# Fitting a nanobody to a Lapillicoccus DUF1795 protein

How does a binder grip a surface that mixes oily side chains, acidic groups and exposed backbone? That is the problem posed by this site, built from strands and loops, on a DUF1795 domain-containing protein from Lapillicoccus. The binder is a nanobody of 118 residues. All structures and binding effects described here are predicted by computation, and none has been measured.

Target sequence, possibly one domain of the protein: MPTPVSFPSDLFPGPPSVHVVLPDGWAPVVVPGTVLAAGRLPGEDEPAGPVPTVEVRVETGEPGLDVAAPLAELRGSVAQRPGGVASDPFRASLGDLELVGTDLSWVEDGLGTVLQVHLLHVLPALVPGGPTRLVRLTGTCGGPRVREEYDALREVLSTATVTPWAAS

Starting nanobody: QVQLQESGGGLVQPGGSLRLSCAASGSNFSNLLMGWYRQVPGKERELVATISNGGSTNFADSARGRFTISRGNAKNTVYLQMNNLKPEDTAVYYCWSIDLGRFGTLTWGQGTQVTVSS

Predicted complex (target, then binder):
């Protein structure tokens, strides 16, 4: 007996809907591998170097994936970078969505200090044996004004909403 | 590191046209958000136009309707077509890029002079 298989479906769910509100002076950009990305346009006197950017990625995960595993891998990865530091994990809420975050910083050759804020959430499988979906929100900044730019990134990310795909 | 090379500036009469080019190297062109600023001597730089890596464009009010911006992906080059030029368009035009593949790194070009004669 042939068995029809479909996407999207409960066994192969569609991507979540993602919304982010961009302040004046930001532009959306298409980045391969992301579902959404944006960056701040340069200011009139801005020196060369990193400008703040945000992106959202959604990855298919194995059944039963817990957020602790990808968080640990992410935090561990920074140790291989010069001056790499990972913050203790922290909690963040975006509407009804609870995320686990970490801040990573390191020295990038030719750029100086780079700082990233990562917020992770695992959307559970809709049916037993189905895939999970790992949602990653990332803000990146660097350079001599990194603290101010980090605050701006957190404000942009705080506007995000993520709505799981639903079969109905 | 992205390197930017502007060209195409020069002297033109009012009502004339120029096309500026900004060739990018040293990075994957498809990762670059690009645009143009201009600076009239003694004044602050002002944004003229942007073009996303996906081809979406935006323009300052002073440029809207007269200027177009495009990408030549085969040549790794962004073009600013400036039509119906006016004396107030006289400025140094700076290309810039933001490399999305290198943590959002901003790079400025060296500038090219555009002079619209009296």
């Amino acid at each position: 007996m042939p068995t029809p298989v479909s996407f999207p479906s409960d066994l192969f769910p569609g991507p979540p809907s993602v919304h982010v509100v961009l302040p004046d002076g930001w532009a959306p950009v298409v980045v391969p591998g992301t579902v959404l990305a944006a960056g701040r346009l340069p200011g009139e006197d801005e020196p060369a170097g990193p400008v703040p950017t945000v992106e959202v990625r959604v990855e298919t995960g194995e059944p039963g994936l817990d957020v602790a595993a990808p968080l640990a891998e992410l935090r561990g990865s920074v140790a291989q970078r010069p001056g790499g530091v990972a913050s203790d994990p922290f909690r963040a809420s975006l509407g009804d969505l609870e995320l686990v975050g970490t801040d990573l910083s390191w020295v990038e050759d030719g750029l100086g200090t780079v700082l990233q804020v990562h917020l992770l959430h695992v959307l559970p499988a809709l049916v037993p044996g189905g895939p999970t979906r790992l949602v990653r929100l990332t803000g990146t900044c660097g350079g001599p004004r990194v603290r101010e730019e980090y605050d701006a990134l957190r404000e942009v990310l705080s506007t995000a909403t993520v709505t799981p795909w639903a079969a109905s | 590191q992205v390197q930017l090379q502007e060209s195409g500036g020069g002297l033109v009469q009012p009502g004339g046209s120029l096309r500026l080019s900004c060739a990018a190297s040293g990075s994957n062109f498809s990762n670059l958000l690009m645009g143009w600023y201009r600076q009239v001597p003694g004044k602050e730089r002002e944004l003229v136009a942007t073009i996303s890596n996906g081809g979406s464009t935006n323009f300052a009010d002073s440029a809207r309707g007269r200027f177009t911006i495009s990408r030549g992906n085969a040549k790794n080059t962004v073009y600013l077509q400036m039509n119906n030029l006016k004396p107030e368009d006289t400025a140094v035009y700076y290309c810039w890029s933001i490399d999305l593949g290198r943590f959002g790194t901003l790079t400025w070009g060296q500038g090219t002079q555009v002079t619209v004669s009296s």

Numbering is sequential along each chain and follows no antibody scheme. Each round makes one substitution in the nanobody and compares it with the running best, initially the starting design.

## Leu33Phe

Q: Leu33 in CDR1 rests against target Val29. Could you tell me whether Leu33Phe improves the predicted affinity?

A: No, predicted affinity is steady, and leucine stays. The ring reaches target Ala27 and Leu41 as well as Val29, but binder Thr50 loses Leu41, and the two chains' Glu44 residues part. Gains and losses may cancel.

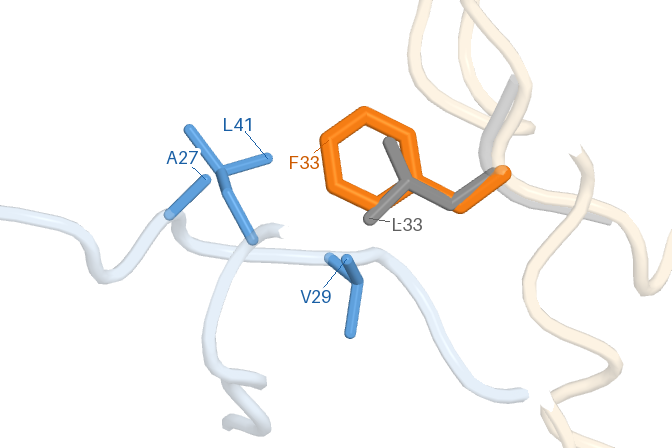
Leu33Phe beside target Ala27, Val29 and Leu41, with the old side chain gray, the new one orange and target residues blue. Here and below, any dashes link polar atoms that lie close in one sampled model; the text goes by what most predictions agree on, which may be fewer bonds.

## Arg102Lys

Q: Arg102 in CDR3 hydrogen-bonds to the backbone of target Asp109 and lies against Leu111. Does Arg102Lys make the modelled binder stickier?

A: No, it is predicted to be less sticky, so arginine stays. Lysine loses the hydrogen bond and only grazes Leu111. Since the charge is unchanged, arginine's reach and flat, hydrogen-bonding tip probably matter.

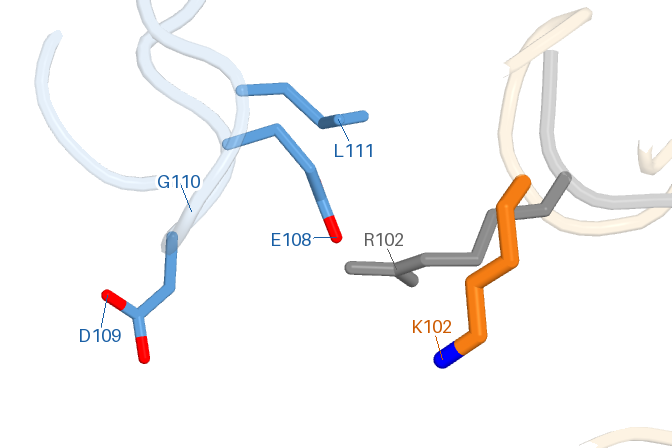
Arg102Lys with target Glu108, Asp109, Gly110 and Leu111.

## Gly104Ala

Q: Gly104 in CDR3 forms a backbone-to-backbone hydrogen bond with target Val51. After Gly104Ala, is the binder expected to attach better?

A: Yes, it is expected to attach better, and Ala104 enters the running best. The hydrogen bond survives, and alanine also packs against Val51. Its small methyl group may fill a little space and steady the loop without crowding its neighbors.

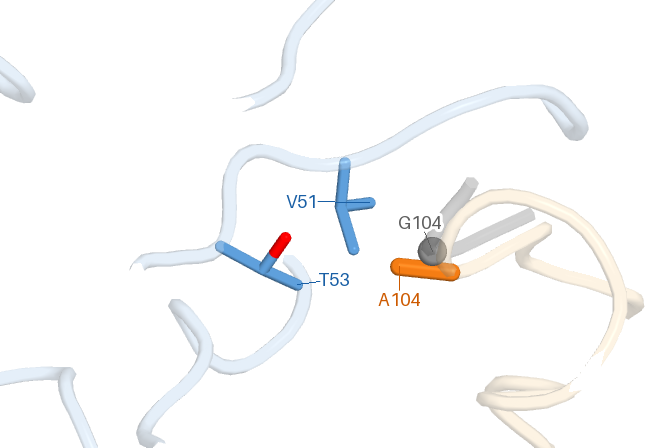
Gly104Ala with target Val51 and Thr53.

## Thr50Tyr

Q: Thr50 in CDR2 touches target Leu41. Is the predicted interaction likely to be reinforced by Thr50Tyr?

A: Yes, the prediction is that it is reinforced, and Tyr50 is carried forward. Tyrosine keeps Leu41 and adds target Ala27, although binder Thr105 loses target Leu111. The broad ring probably covers this nonpolar patch better than short threonine can.

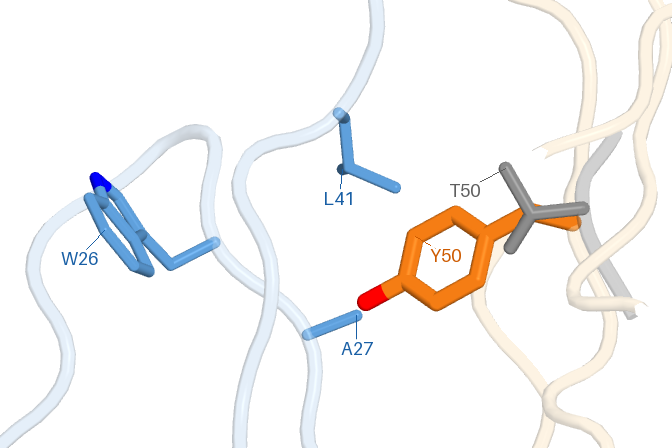
Thr50Tyr with target Trp26, Ala27 and Leu41.

## Phe103Ser

Q: Phe103 in CDR3 nestles among target Trp106, Glu108, Leu111, Val114 and Thr140. What's the computed binding verdict on Phe103Ser?

A: Unfavorable: predicted binding is far weaker, and phenylalanine stays. Serine merely brushes target Pro50, Val51, Glu108 and Leu111. Binder Ala104 and Thr105 pick up some packing, while binder Tyr37 loses target Glu44. A small polar residue probably leaves this largely hydrophobic pocket unfilled.

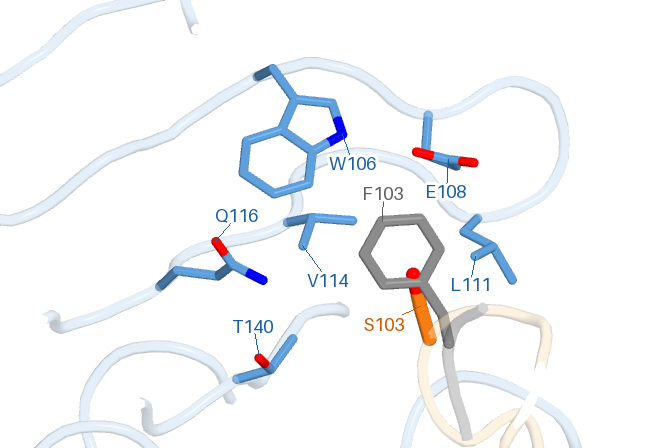
Phe103Ser with target Trp106, Glu108, Leu111, Val114 and Thr140.

## Phe103Met

Q: Is Phe103Met, in that same pocket around target Trp106, predicted to be harmful or helpful to the complex?

A: Neither; it is roughly neutral in the model and is not kept. Methionine contacts target Trp106, Leu111, Val114 and Thr140, missing only Glu108. This suggests that nonpolar bulk can stand in for an aromatic ring.

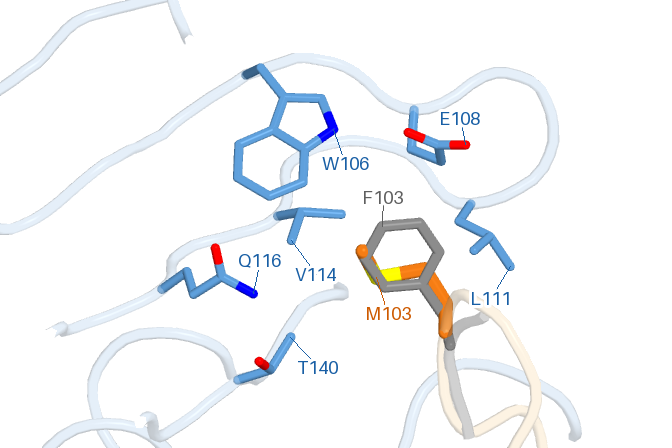
Phe103Met with target Trp106, Glu108, Leu111, Val114 and Thr140.

## Leu33Val

Q: Binder Leu33 leans on target Val29. Would you tell me whether Leu33Val improves the computed affinity?

A: No, computed affinity holds steady, and leucine remains. The shorter valine still reaches Val29. Taken with the phenylalanine result, this suggests the position accepts hydrophobic side chains of several sizes.

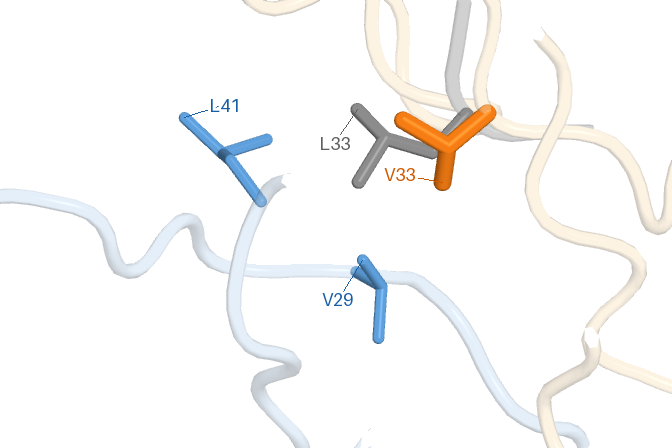
Leu33Val with target Val29 and Leu41.

## Phe103Trp

Q: Binder Phe103 spans target Trp106, Glu108, Leu111, Val114 and Thr140. Does Phe103Trp make the binder stickier in the model?

A: No, it is predicted to be about equally sticky and is set aside. Tryptophan adds a hydrogen bond to Glu108 and keeps the packing except at Val114. The new bond may just offset a less complete fit.

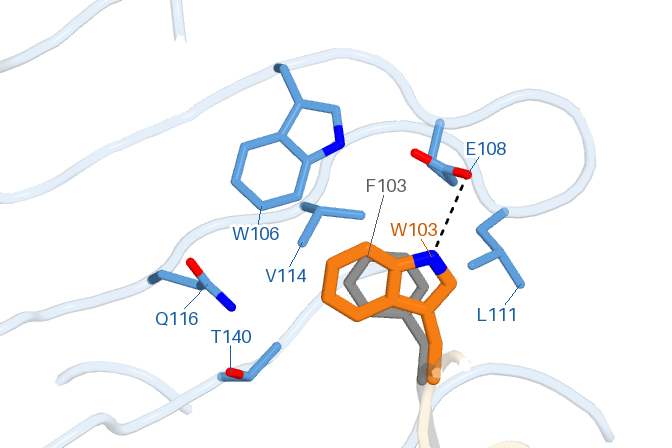
Phe103Trp with target Trp106, Glu108, Leu111, Val114 and Thr140.

## Leu106Lys

Q: Leu106 in CDR3 lies against target Pro42, Glu46, Ala48 and Val51, and its backbone hydrogen-bonds to that of Gly49. Is the binder predicted to attach better after Leu106Lys?

A: No, it is predicted to attach far less well, so leucine stays. The model cannot place this variant on the target with confidence, leaving its contacts unknown. One plausible cause is the cost of burying a charge among the nonpolar groups of this loop, even with an acid nearby.

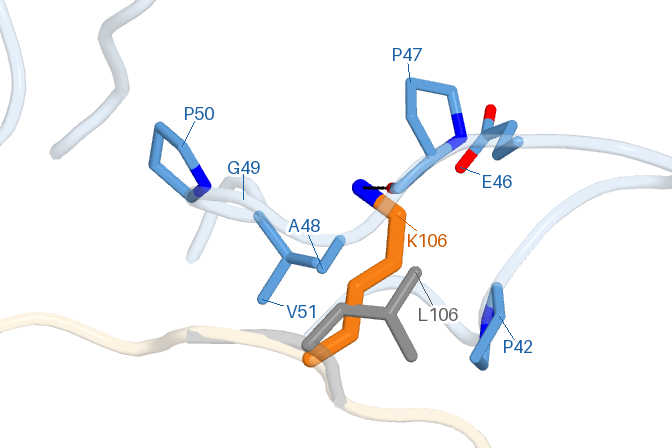
Leu106Lys with target Pro42, Glu46, Ala48, Gly49 and Val51.

## Ser56Gly

Q: Ser56 in CDR2 only skims target Pro28. Is Ser56Gly likely to reinforce the modelled interaction?

A: No, the modelled interaction is likely left as is, and serine is retained. Glycine makes no lasting target contact, while binder Thr105 regains target Leu111. Position 56 seems too peripheral to contribute much.

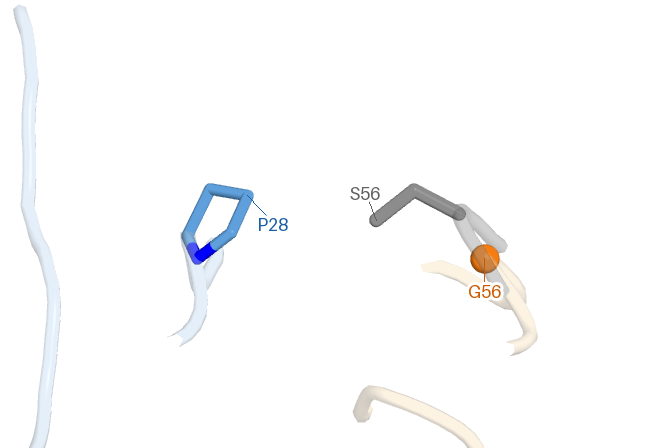
Ser56Gly with target Pro28.

## Ala104Lys

Q: Binder Ala104 holds the backbone hydrogen bond to target Val51. What's the predicted binding verdict on Ala104Lys?

A: Unfavorable: much weaker binding is predicted, and alanine stays. Lysine keeps that bond, touches target Thr53 and even forms a salt bridge with Glu55. However, binder Trp96 loses target Leu41, and binder Phe103 loses target Thr140. The long side chain may unseat neighboring packing, at a cost the salt bridge cannot repay.

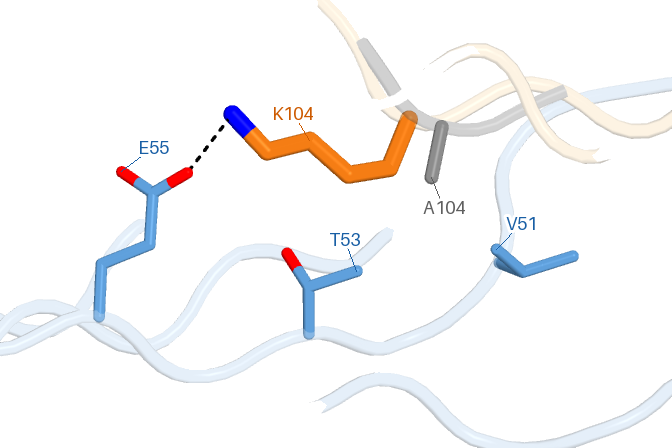
Ala104Lys with target Val51, Thr53 and Glu55.

## Phe103Asn

Q: Binder Phe103 occupies the pocket lined by target Trp106, Leu111 and Val114. Is Phe103Asn expected to harm or help the complex?

A: It is harmful in the prediction and is dropped. Asparagine packs only against Leu111, which binder Thr105 also picks up. Binder Arg102 loses the salt bridge it has with target Glu108 in the running best. Like serine, asparagine is probably too small and polar for the pocket.

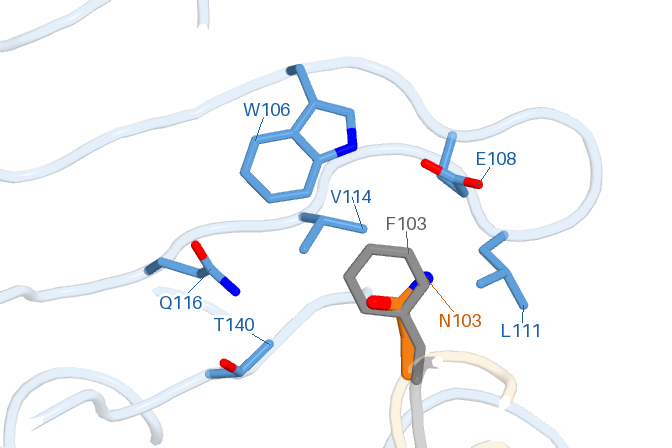
Phe103Asn with target Trp106, Glu108, Leu111, Val114 and Thr140.

## Phe103Ile

Q: Binder Phe103 contacts target Trp106, Glu108, Leu111, Val114 and Thr140. Could you say whether Phe103Ile improves the predicted affinity?

A: Yes, predicted affinity improves, and Ile103 joins the running best. Isoleucine touches the same residues, and binder Trp108 in the framework gains target Ala48. The branched side chain may seat the loop more snugly, though the contacts alone do not clearly explain the gain.

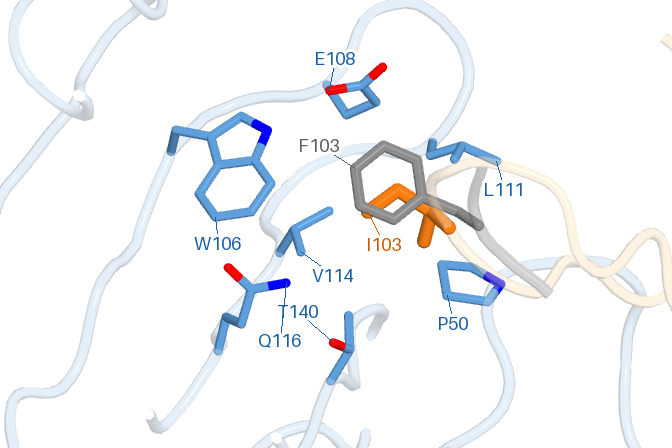
Phe103Ile with target Trp106, Glu108, Leu111, Val114 and Thr140.

## Asn53Leu

Q: Asn53 in CDR2 rests on target Val30 and hydrogen-bonds to its backbone. Does Asn53Leu make the modelled binder stickier?

A: No, it is modelled as less sticky, so asparagine stays. Leucine is similar in size, but its side chain cannot hydrogen-bond and makes only glancing contact with target Val29 and Val30. Despite the oily valines, this spot appears to need a polar partner for the backbone.

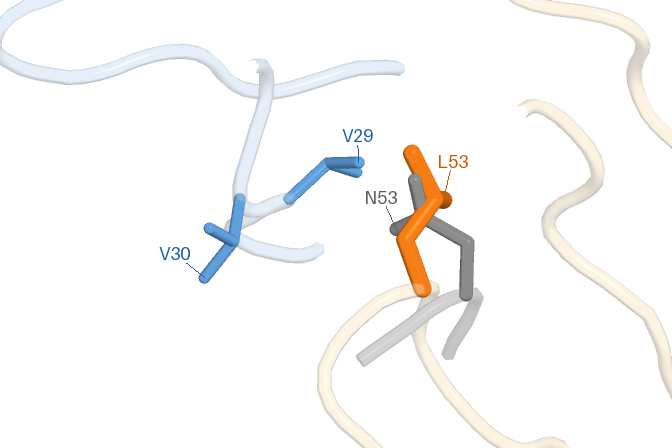
Asn53Leu with target Val29 and Val30.

## Ser30Ile

Q: Ser30 in CDR1 has no consistent contact with the target. After Ser30Ile, is the binder expected to attach better?

A: No, it is expected to attach about as before, and serine stays. Isoleucine finds no steady partner either, and binder Trp108 loses target Ala48. Added hydrophobicity presumably achieves little with nothing in reach.

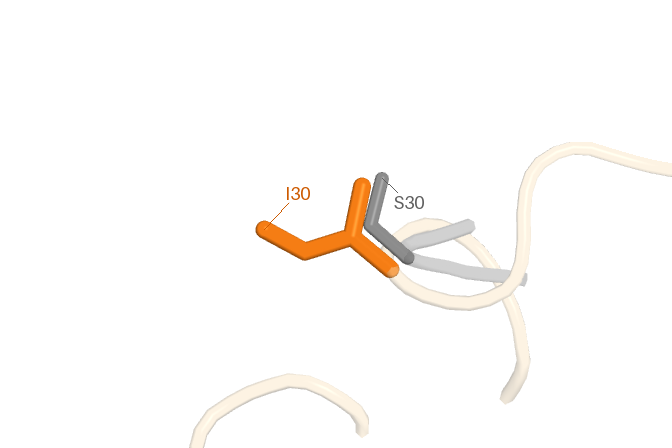
Ser30Ile, with no target residue close enough to be drawn.

## Thr107Arg

Q: Thr107 in CDR3 lightly brushes target Ala48. Is the computed interaction likely to be reinforced by Thr107Arg?

A: No, it is predicted to be left as is, and threonine remains. Arginine just grazes target Ala48 and Gly49 and forms no salt bridge. Its charge probably stays mostly in solvent.

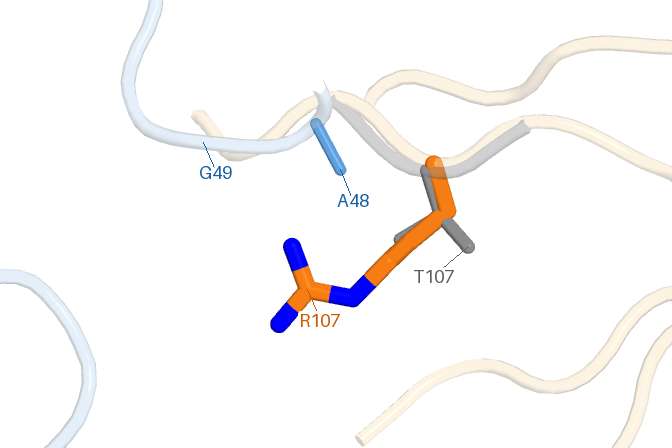
Thr107Arg with target Ala48 and Gly49.

## What this target wants

The best design overall carries Thr50Tyr, Phe103Ile and Gly104Ala. It is predicted to bind far better than the start, with a confidently modelled interface.

Final nanobody: QVQLQESGGGLVQPGGSLRLSCAASGSNFSNLLMGWYRQVPGKERELVAYISNGGSTNFADSARGRFTISRGNAKNTVYLQMNNLKPEDTAVYYCWSIDLGRIATLTWGQGTQVTVSS

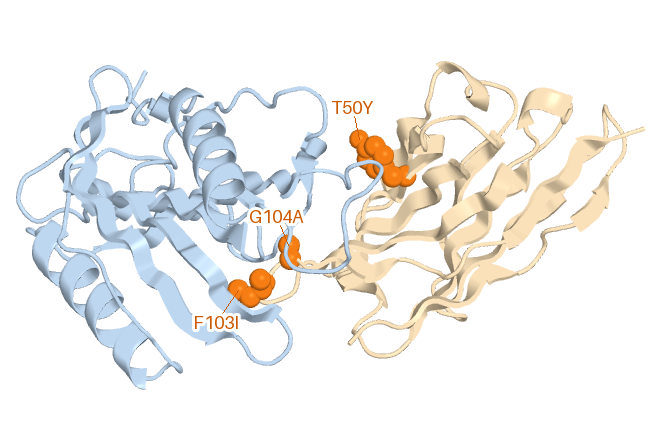
The whole final complex, with the target pale blue, the binder pale orange and the side chains that differ from the start as orange spheres.

The predictions favor an interface centered on CDR3. Binder position 103 needs a substantial hydrophobic side chain for the pocket around target Trp106, Leu111 and Val114: isoleucine does best, with phenylalanine, methionine and tryptophan behind it. Position 104 favors little alanine where its backbone pairs with target Val51. Leucine suits position 106, against the target loop from Pro42 to Val51, and arginine is preferred to lysine at 102, ending in a salt bridge with target Glu108.

In CDR2, the predictions favor tyrosine at 50 over target Ala27 and Leu41, and asparagine at 53 for the backbone of target Val30. Binder Tyr37, Trp96, Ile98 and Trp108 also converge on target Pro42, but they are never varied, so their preferences are unknown.

The substitutions tried at binder positions 30, 33, 56 and 107 make little predicted difference. The choices to avoid are small polar residues at 103, the loss of the hydrogen bond at 53, and lysine at 104 or 106, however inviting the target's acidic groups look.